Antibody recognition of the quinol monooxygenase YgiN

YgiN is a small bacterial quinol monooxygenase. The site considered here is formed mainly by helices, with neighboring strand and loop residues, and it mixes charged side chains with aromatic ones. The binder is an antibody Fv. None of its variants has been made or assayed, and all structures and binding effects are computed.

Target sequence: MGRVVIACYAPRAGREEELHHLAREHVPRLRAEGLVTGREPIISVATDGTVVEVFEWVSEAAIAAAHESAAVRAMWDEFERVSTYVPIGSLTEAARLFSEFAPLPSVSATPPPGHE

Starting Fv: VH: QVQLVQSGAEVKKPGSSVKVSCKASGGNFKKARISWVRQAPGQGLEWMGWIRLDDGIENYAQKFQGRVIITADESSNTAYMELNSLKSEDTAVYYCAKVKDEKTSGDYYSYFLALDIWGQGTMVTVSS VL: DIVLTQTPLSLPVSLGDQASISCRSSQSLLFGSGLLYLHWYLQKPGQSPKLLIYKASNRFSGVPDRFSGSGSGTDFTLKISRVEAEDLGVYFCSQSLFNVLVTFGAGTKLELK

Numbering runs sequentially along each chain and follows no antibody scheme. Binder residues carry the label VH or VL, and unlabeled residues belong to the target.

In the starting complex, VH Arg33 and VH Arg52 form salt bridges with Glu80, and VH Trp50 lies against the same glutamate. VH Tyr109 and VH Tyr111 rest on Arg73, while VL Tyr37 and VL Phe98 meet His67. Each candidate is compared with the parent sequence, meaning the best design up to that point, and is set aside unless it improves on it.

The first candidate has histidine in place of both VH Arg52 and VH Asn59, and predicted binding falls steeply. No reliable complex emerges. The asparagine only grazes Thr84, but the arginine pairs with Glu80 and hydrogen-bonds to the Asp77 backbone. A shorter, mostly neutral histidine probably cannot do the same.

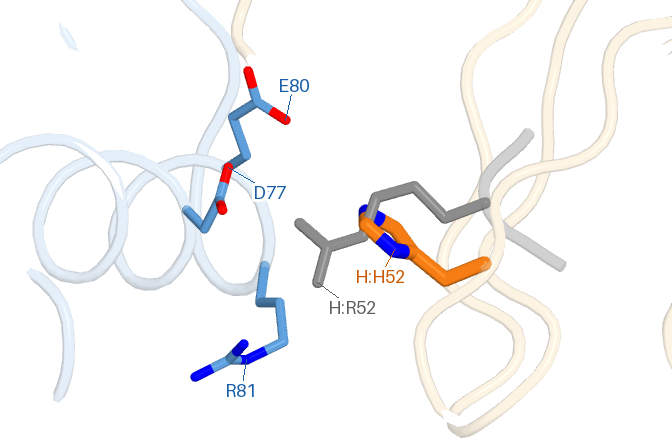
Histidine in place of VH Arg52 near Asp77, Glu80 and Arg81, with the old side chain gray, the new one orange and target residues blue. Each close-up shows one of several predicted models, with close polar atoms joined by dashes; only those that persist from model to model count as bonds in the text.

Next come valine in place of VH Ile57 and phenylalanine in place of VL Ser33. On this prediction, binding becomes stronger, and the candidate is the new parent sequence. Valine keeps the contact with Arg81. The serine has no stable partner, whereas the phenylalanine settles into a largely aromatic pocket of Ala7, Tyr9, His26, Phe55, Trp57, Trp76 and Tyr85. Burying the ring plausibly helps, as may a new salt bridge from VL Lys55 to Glu68, though neither mutation is tried alone.

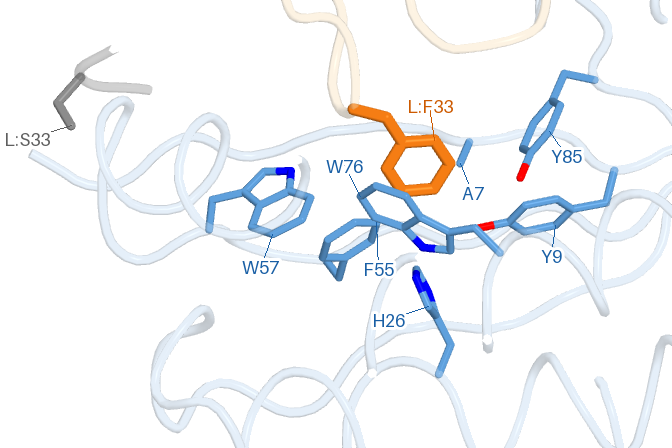
Phenylalanine in place of VL Ser33 among Tyr9, Phe55, Trp76 and Tyr85, with the old binder overlaid on the new pose.

The modeled complex suggests that glycine in place of VH Asp55, with phenylalanine in place of VH Tyr108, greatly loosens binding. Glycine gives up only a faint contact with Arg81. The new ring, however, leaves the tyrosine's position on Ala70 and Ala74 for the aromatic pocket, and the Fv docks differently. Filling that pocket evidently does not guarantee a better complex.

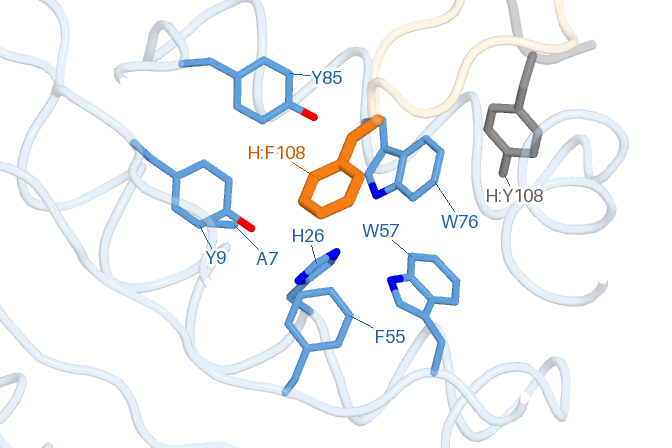
Phenylalanine in place of VH Tyr108 among Tyr9, Phe55, Trp76 and Tyr85, with the old binder overlaid on the new pose.

Were the binder to take on histidine in place of VH Tyr108 and tyrosine in place of VL Leu35, the expected result would be improved binding. Both mutations enter the parent sequence. The histidine hydrogen-bonds to the Ala70 backbone and lies against Arg73 and Ala74, while the tyrosine covers Ala64 and His67 as leucine did. VH Tyr111 also gains a hydrogen bond to Asp77. The added polar contacts may account for the gain.

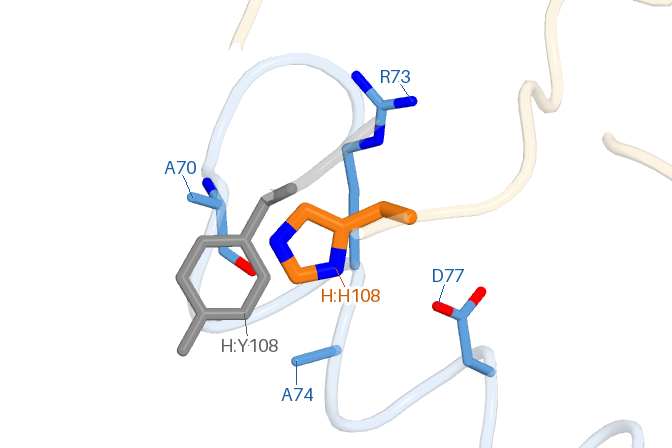
Histidine in place of VH Tyr108 near Ala70, Arg73, Ala74 and Asp77, with the old binder overlaid on the new pose.

Another candidate combines aspartate in place of VH Val57, tryptophan in place of VH Ser110, lysine in place of VH Tyr111 and glutamine in place of VL Phe98. Predicted binding drops far below the parent's, with no dependable pose. The tyrosine's bonds to Asp77 and the phenylalanine's packing on Trp76 and Tyr85 are removed together. An acid also arrives near Glu80, so blame cannot be assigned.

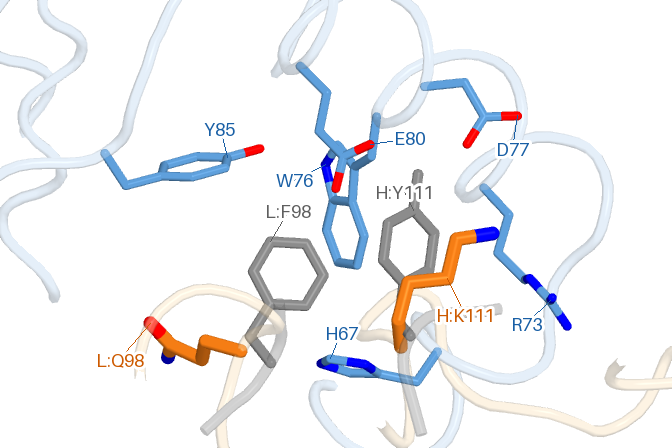
Glutamine in place of VL Phe98 and lysine in place of VH Tyr111 near Arg73, Trp76, Asp77 and Tyr85, overlaid on the earlier design's pose.

Lysine in place of VH Arg33, asparagine in place of VH Tyr109, phenylalanine in place of VL Tyr35 and alanine in place of VL Phe98 would together make predicted binding much weaker. The lysine and the new phenylalanine preserve their predecessors' contacts. Alanine cannot reach Trp76 or Tyr85, however, and asparagine loses a backbone hydrogen bond to Arg73, making these the likelier causes. The Fv shifts, and VH Glu58 loses its salt bridge to Arg12.

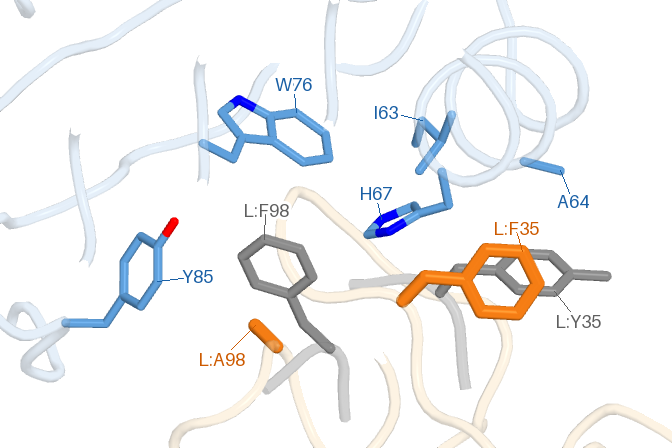
Phenylalanine in place of VL Tyr35 and alanine in place of VL Phe98 near Ala64, His67, Trp76 and Tyr85.

Modeling suggests that glycine in place of VL Phe98, with serine in place of VL Leu101, loosens binding severely. Neither leucine nor serine holds a lasting contact with the target. Glycine removes the ring from Trp76 and Tyr85, and the pose changes, consistent with that ring helping to seat the Fv.

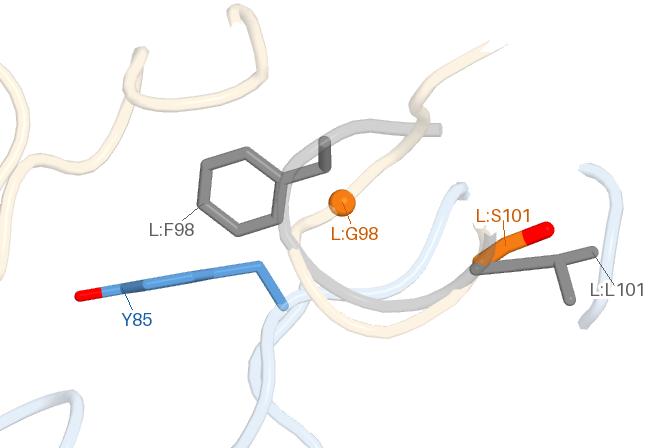
Glycine in place of VL Phe98 and serine in place of VL Leu101 near Tyr85, with the old binder overlaid on the new pose.

Were the binder to carry asparagine in place of VH Phe112 and tryptophan in place of VL Tyr35, it would be expected to lose some binding. Tryptophan still covers Ala64 and His67, and neither VH residue steadily touches the target. The contacts leave this loss unexplained.

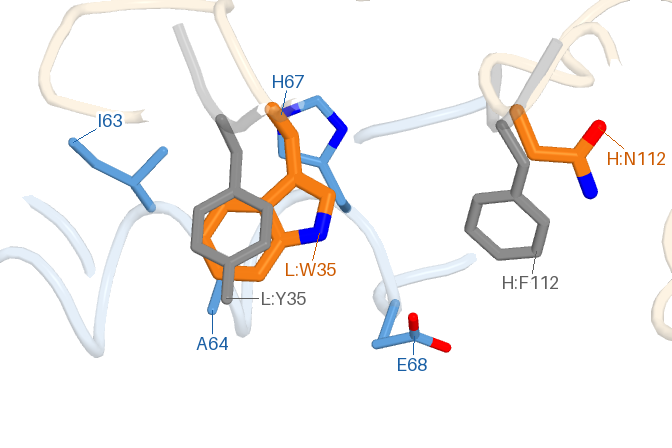
Tryptophan in place of VL Tyr35 and asparagine in place of VH Phe112, shown with Ile63, Ala64, His67 and Glu68.

With isoleucine in place of VH Leu53 and aspartate in place of VH Glu102, computed binding is sharply down. The first position makes no regular contact either way. At the second, the salt bridge to Arg73 disappears, presumably because aspartate is one methylene shorter. Hydrogen bonds from VH Tyr109 to Arg73 and from VH Tyr111 to Asp77 go too.

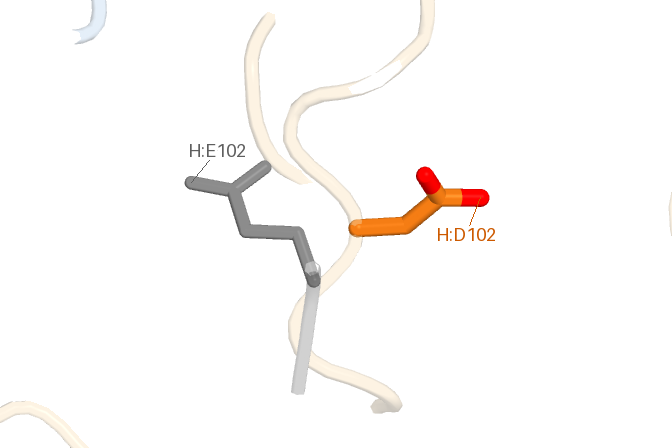
Aspartate in place of VH Glu102, with the old binder overlaid on the new pose and no target residue near enough to draw.

Tryptophan in place of VL Phe33 and tyrosine in place of VL Phe98 are predicted to make binding far weaker. Both rings still meet Trp76 and Tyr85. The tryptophan trades His26 for Phe79, and the tyrosine adds His67. Extra bulk or polarity may fit poorly here, but the contacts reveal no clear cause.

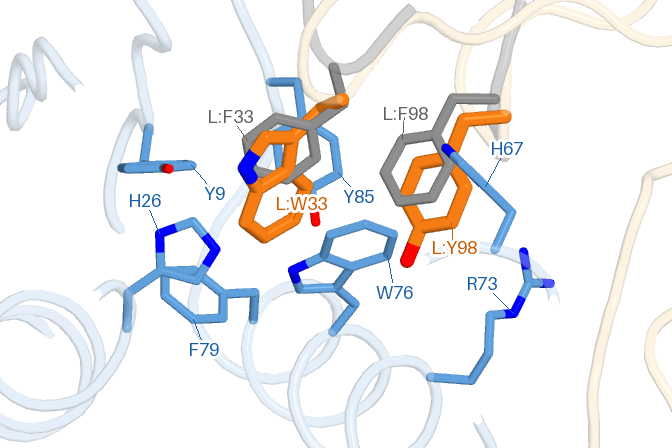
Tryptophan in place of VL Phe33 and tyrosine in place of VL Phe98 near Tyr9, His26, Trp76, Phe79 and Tyr85.

A further candidate has phenylalanine in place of VH Arg52, threonine in place of VH Val57, tyrosine in place of VH Asn59 and arginine in place of VL Phe33. The model suggests much looser binding and finds no trustworthy pose. A positive partner for Glu80 is lost, and the ring that occupies the aromatic pocket becomes a charged group. Either could be costly.

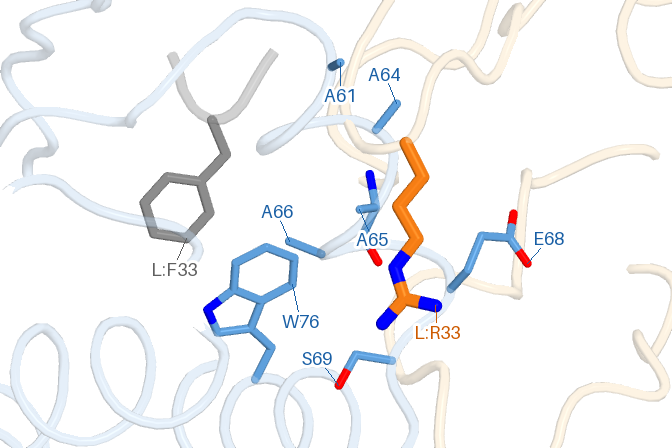
Arginine in place of VL Phe33 near Ala61, Ala64, Glu68 and Trp76, overlaid on the earlier design's pose.

Giving the binder tyrosine in place of VH Asp55 and threonine in place of VH Tyr109 brings a large predicted loss, again without a credible complex. The aspartate only brushes Arg81, and the original tyrosine bonds to Arg73 through its backbone, which threonine could in principle also do. Altered loop shape is a possible cause, but these contacts do not establish it.

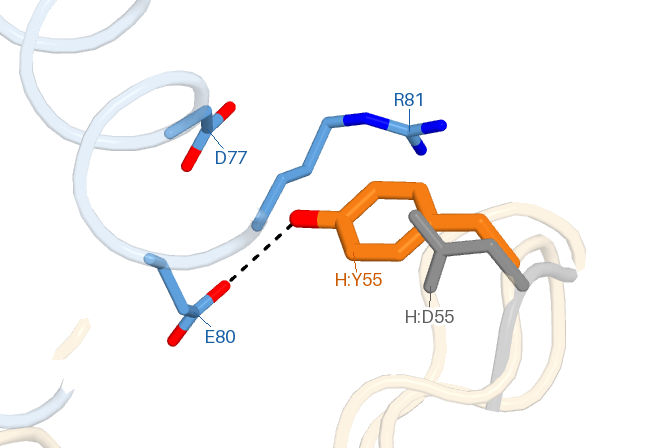
Tyrosine in place of VH Asp55 near Asp77, Glu80 and Arg81.

With arginine in place of VH Trp50 and lysine in place of VH Arg52, modeled binding is far down and the docking is uncertain. Both original residues engage Glu80, one by packing and one by a salt bridge. The candidate offers more positive charge, so the glutamate's surroundings seem to need the right shape as well.

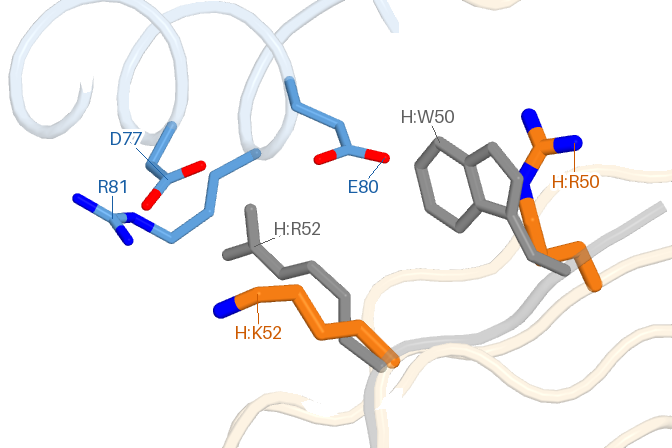
Lysine in place of VH Arg52 and arginine in place of VH Trp50 near Asp77, Glu80 and Arg81.

Valine in place of both VH His108 and VL Tyr35 would, by prediction, weaken binding greatly. The VH valine cannot form histidine's hydrogen bond to Ala70 and scarcely reaches Arg73. The VL valine keeps His67 but loses Ala64. Thinner contact at both positions is a reasonable explanation.

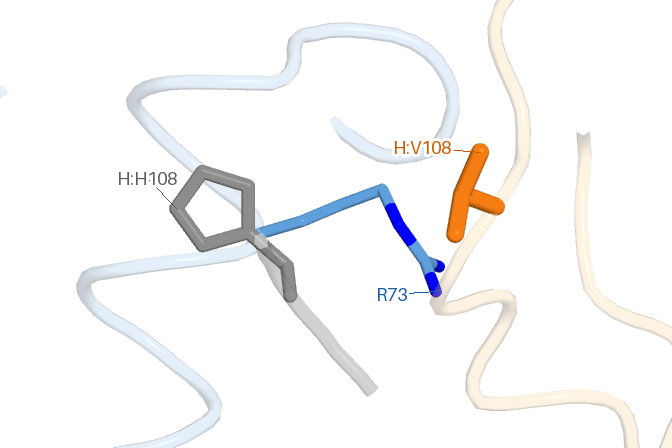
Valine in place of VH His108 near Arg73, with the old binder overlaid on the new pose.

The next candidate carries lysine in place of VH Arg33, asparagine in place of VH Asp101, aspartate in place of VH Lys103 and serine in place of VH His108. The modeled complex suggests tighter binding, and this becomes the parent sequence. Lysine keeps the Glu80 salt bridge, and the two middle mutations make no sustained contact. Serine hydrogen-bonds to Arg73, the VH Tyr109 backbone turns from Arg73 to Asp77, and VH Tyr111 adds bonds to Glu80 and the Trp76 backbone. This network apparently outweighs the lost salt bridge of VH Glu102, although no single mutation can be credited.

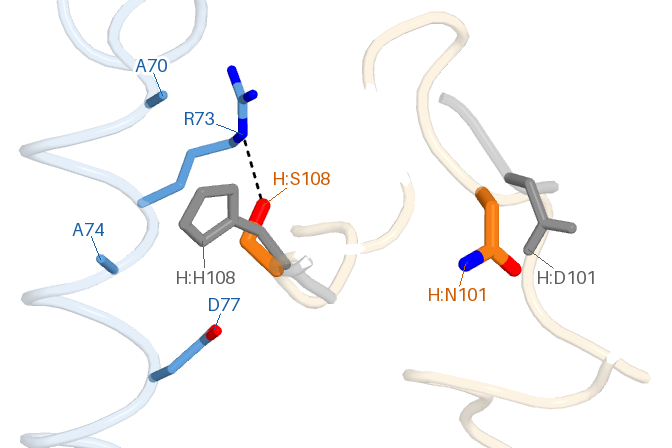
Serine in place of VH His108 and asparagine in place of VH Asp101, shown with Ala70, Arg73, Ala74 and Asp77.

Were the binder to take on asparagine in place of VH Lys33, aspartate in place of VH Thr104, tryptophan in place of VH Tyr111 and histidine in place of VL Phe31, a major loss of binding would be expected. Asparagine drops the Glu80 salt bridge, and aspartate drops the threonine's hydrogen bond to Arg73. Tryptophan packs on Arg73 and Trp76 but makes none of the tyrosine's hydrogen bonds. Histidine abandons Arg3, Glu60 and Ile63, and the Fv shifts.

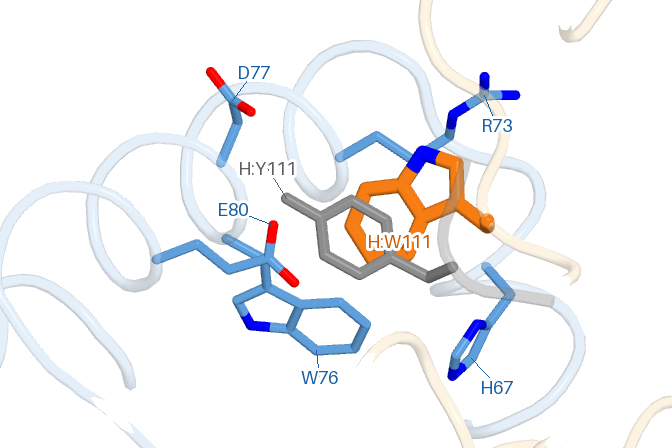
Tryptophan in place of VH Tyr111 near Arg73, Trp76, Asp77 and Glu80.

With alanine in place of VH Ser108 and aspartate in place of VL Asn99, predicted binding is down. Alanine still touches Arg73 but has no hydroxyl to bond with it. The asparagine hydrogen-bonds to Glu80 and lies against Tyr85, whereas aspartate sets a negative charge beside that glutamate. VH Tyr111 also loses its bond to Glu80. Repulsion and lost hydrogen bonds probably both contribute.

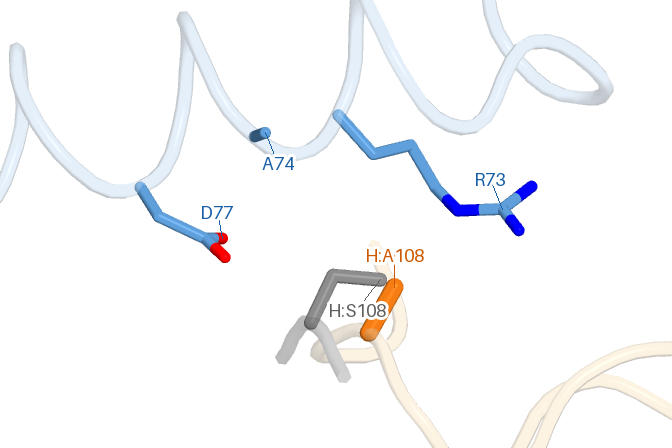
Alanine in place of VH Ser108 near Arg73, Ala74 and Asp77.

The best design is therefore the parent sequence containing VH Lys33, VH Val57, VH Asn101, VH Asp103, VH Ser108, VL Phe33 and VL Tyr35. It is predicted to bind far better than the starting Fv, with a confidently modeled interface. In this complex VL Phe33 rests on Glu60, Ala61 and Ala64 instead of in the aromatic pocket, so its exact role remains uncertain.

Final Fv: VH: QVQLVQSGAEVKKPGSSVKVSCKASGGNFKKAKISWVRQAPGQGLEWMGWIRLDDGVENYAQKFQGRVIITADESSNTAYMELNSLKSEDTAVYYCAKVKNEDTSGDSYSYFLALDIWGQGTMVTVSS VL: DIVLTQTPLSLPVSLGDQASISCRSSQSLLFGFGYLYLHWYLQKPGQSPKLLIYKASNRFSGVPDRFSGSGSGTDFTLKISRVEAEDLGVYFCSQSLFNVLVTFGAGTKLELK

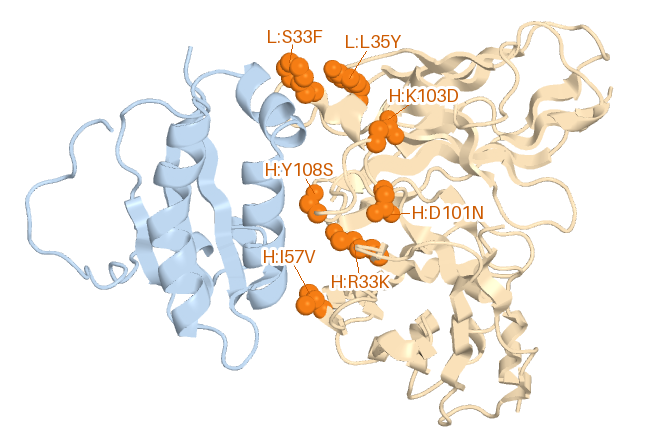
The final complex, with the target pale blue, the binder pale orange and side chains that differ from the start as orange spheres.

The predictions favor a binder organized around Glu80 and the neighboring Arg73 and Asp77. Glu80 takes positive partners, VH Arg52 and either lysine or arginine at VH position 33, with VH Trp50 packed alongside and a neutral hydrogen bond from VL Asn99. Arg73 suits small hydroxyl side chains, as in VH Thr104 and VH Ser108. The tyrosine at VH position 111 links Trp76, Asp77 and Glu80, while the acid of VH Glu58 pairs with Arg12.

On the light chain, the models favor phenylalanine: VL Phe98 against Trp76 and Tyr85, and VL Phe31 and VL Phe33 along the helix from Glu60 to Ala64. They argue against placing an acid beside Glu80, putting a nonpolar side chain at VH position 108, or replacing VH Arg52, VH Tyr109, VH Tyr111 or VL Phe98, even with similar residues. Because every candidate combines mutations, each of these preferences is an inference from the series.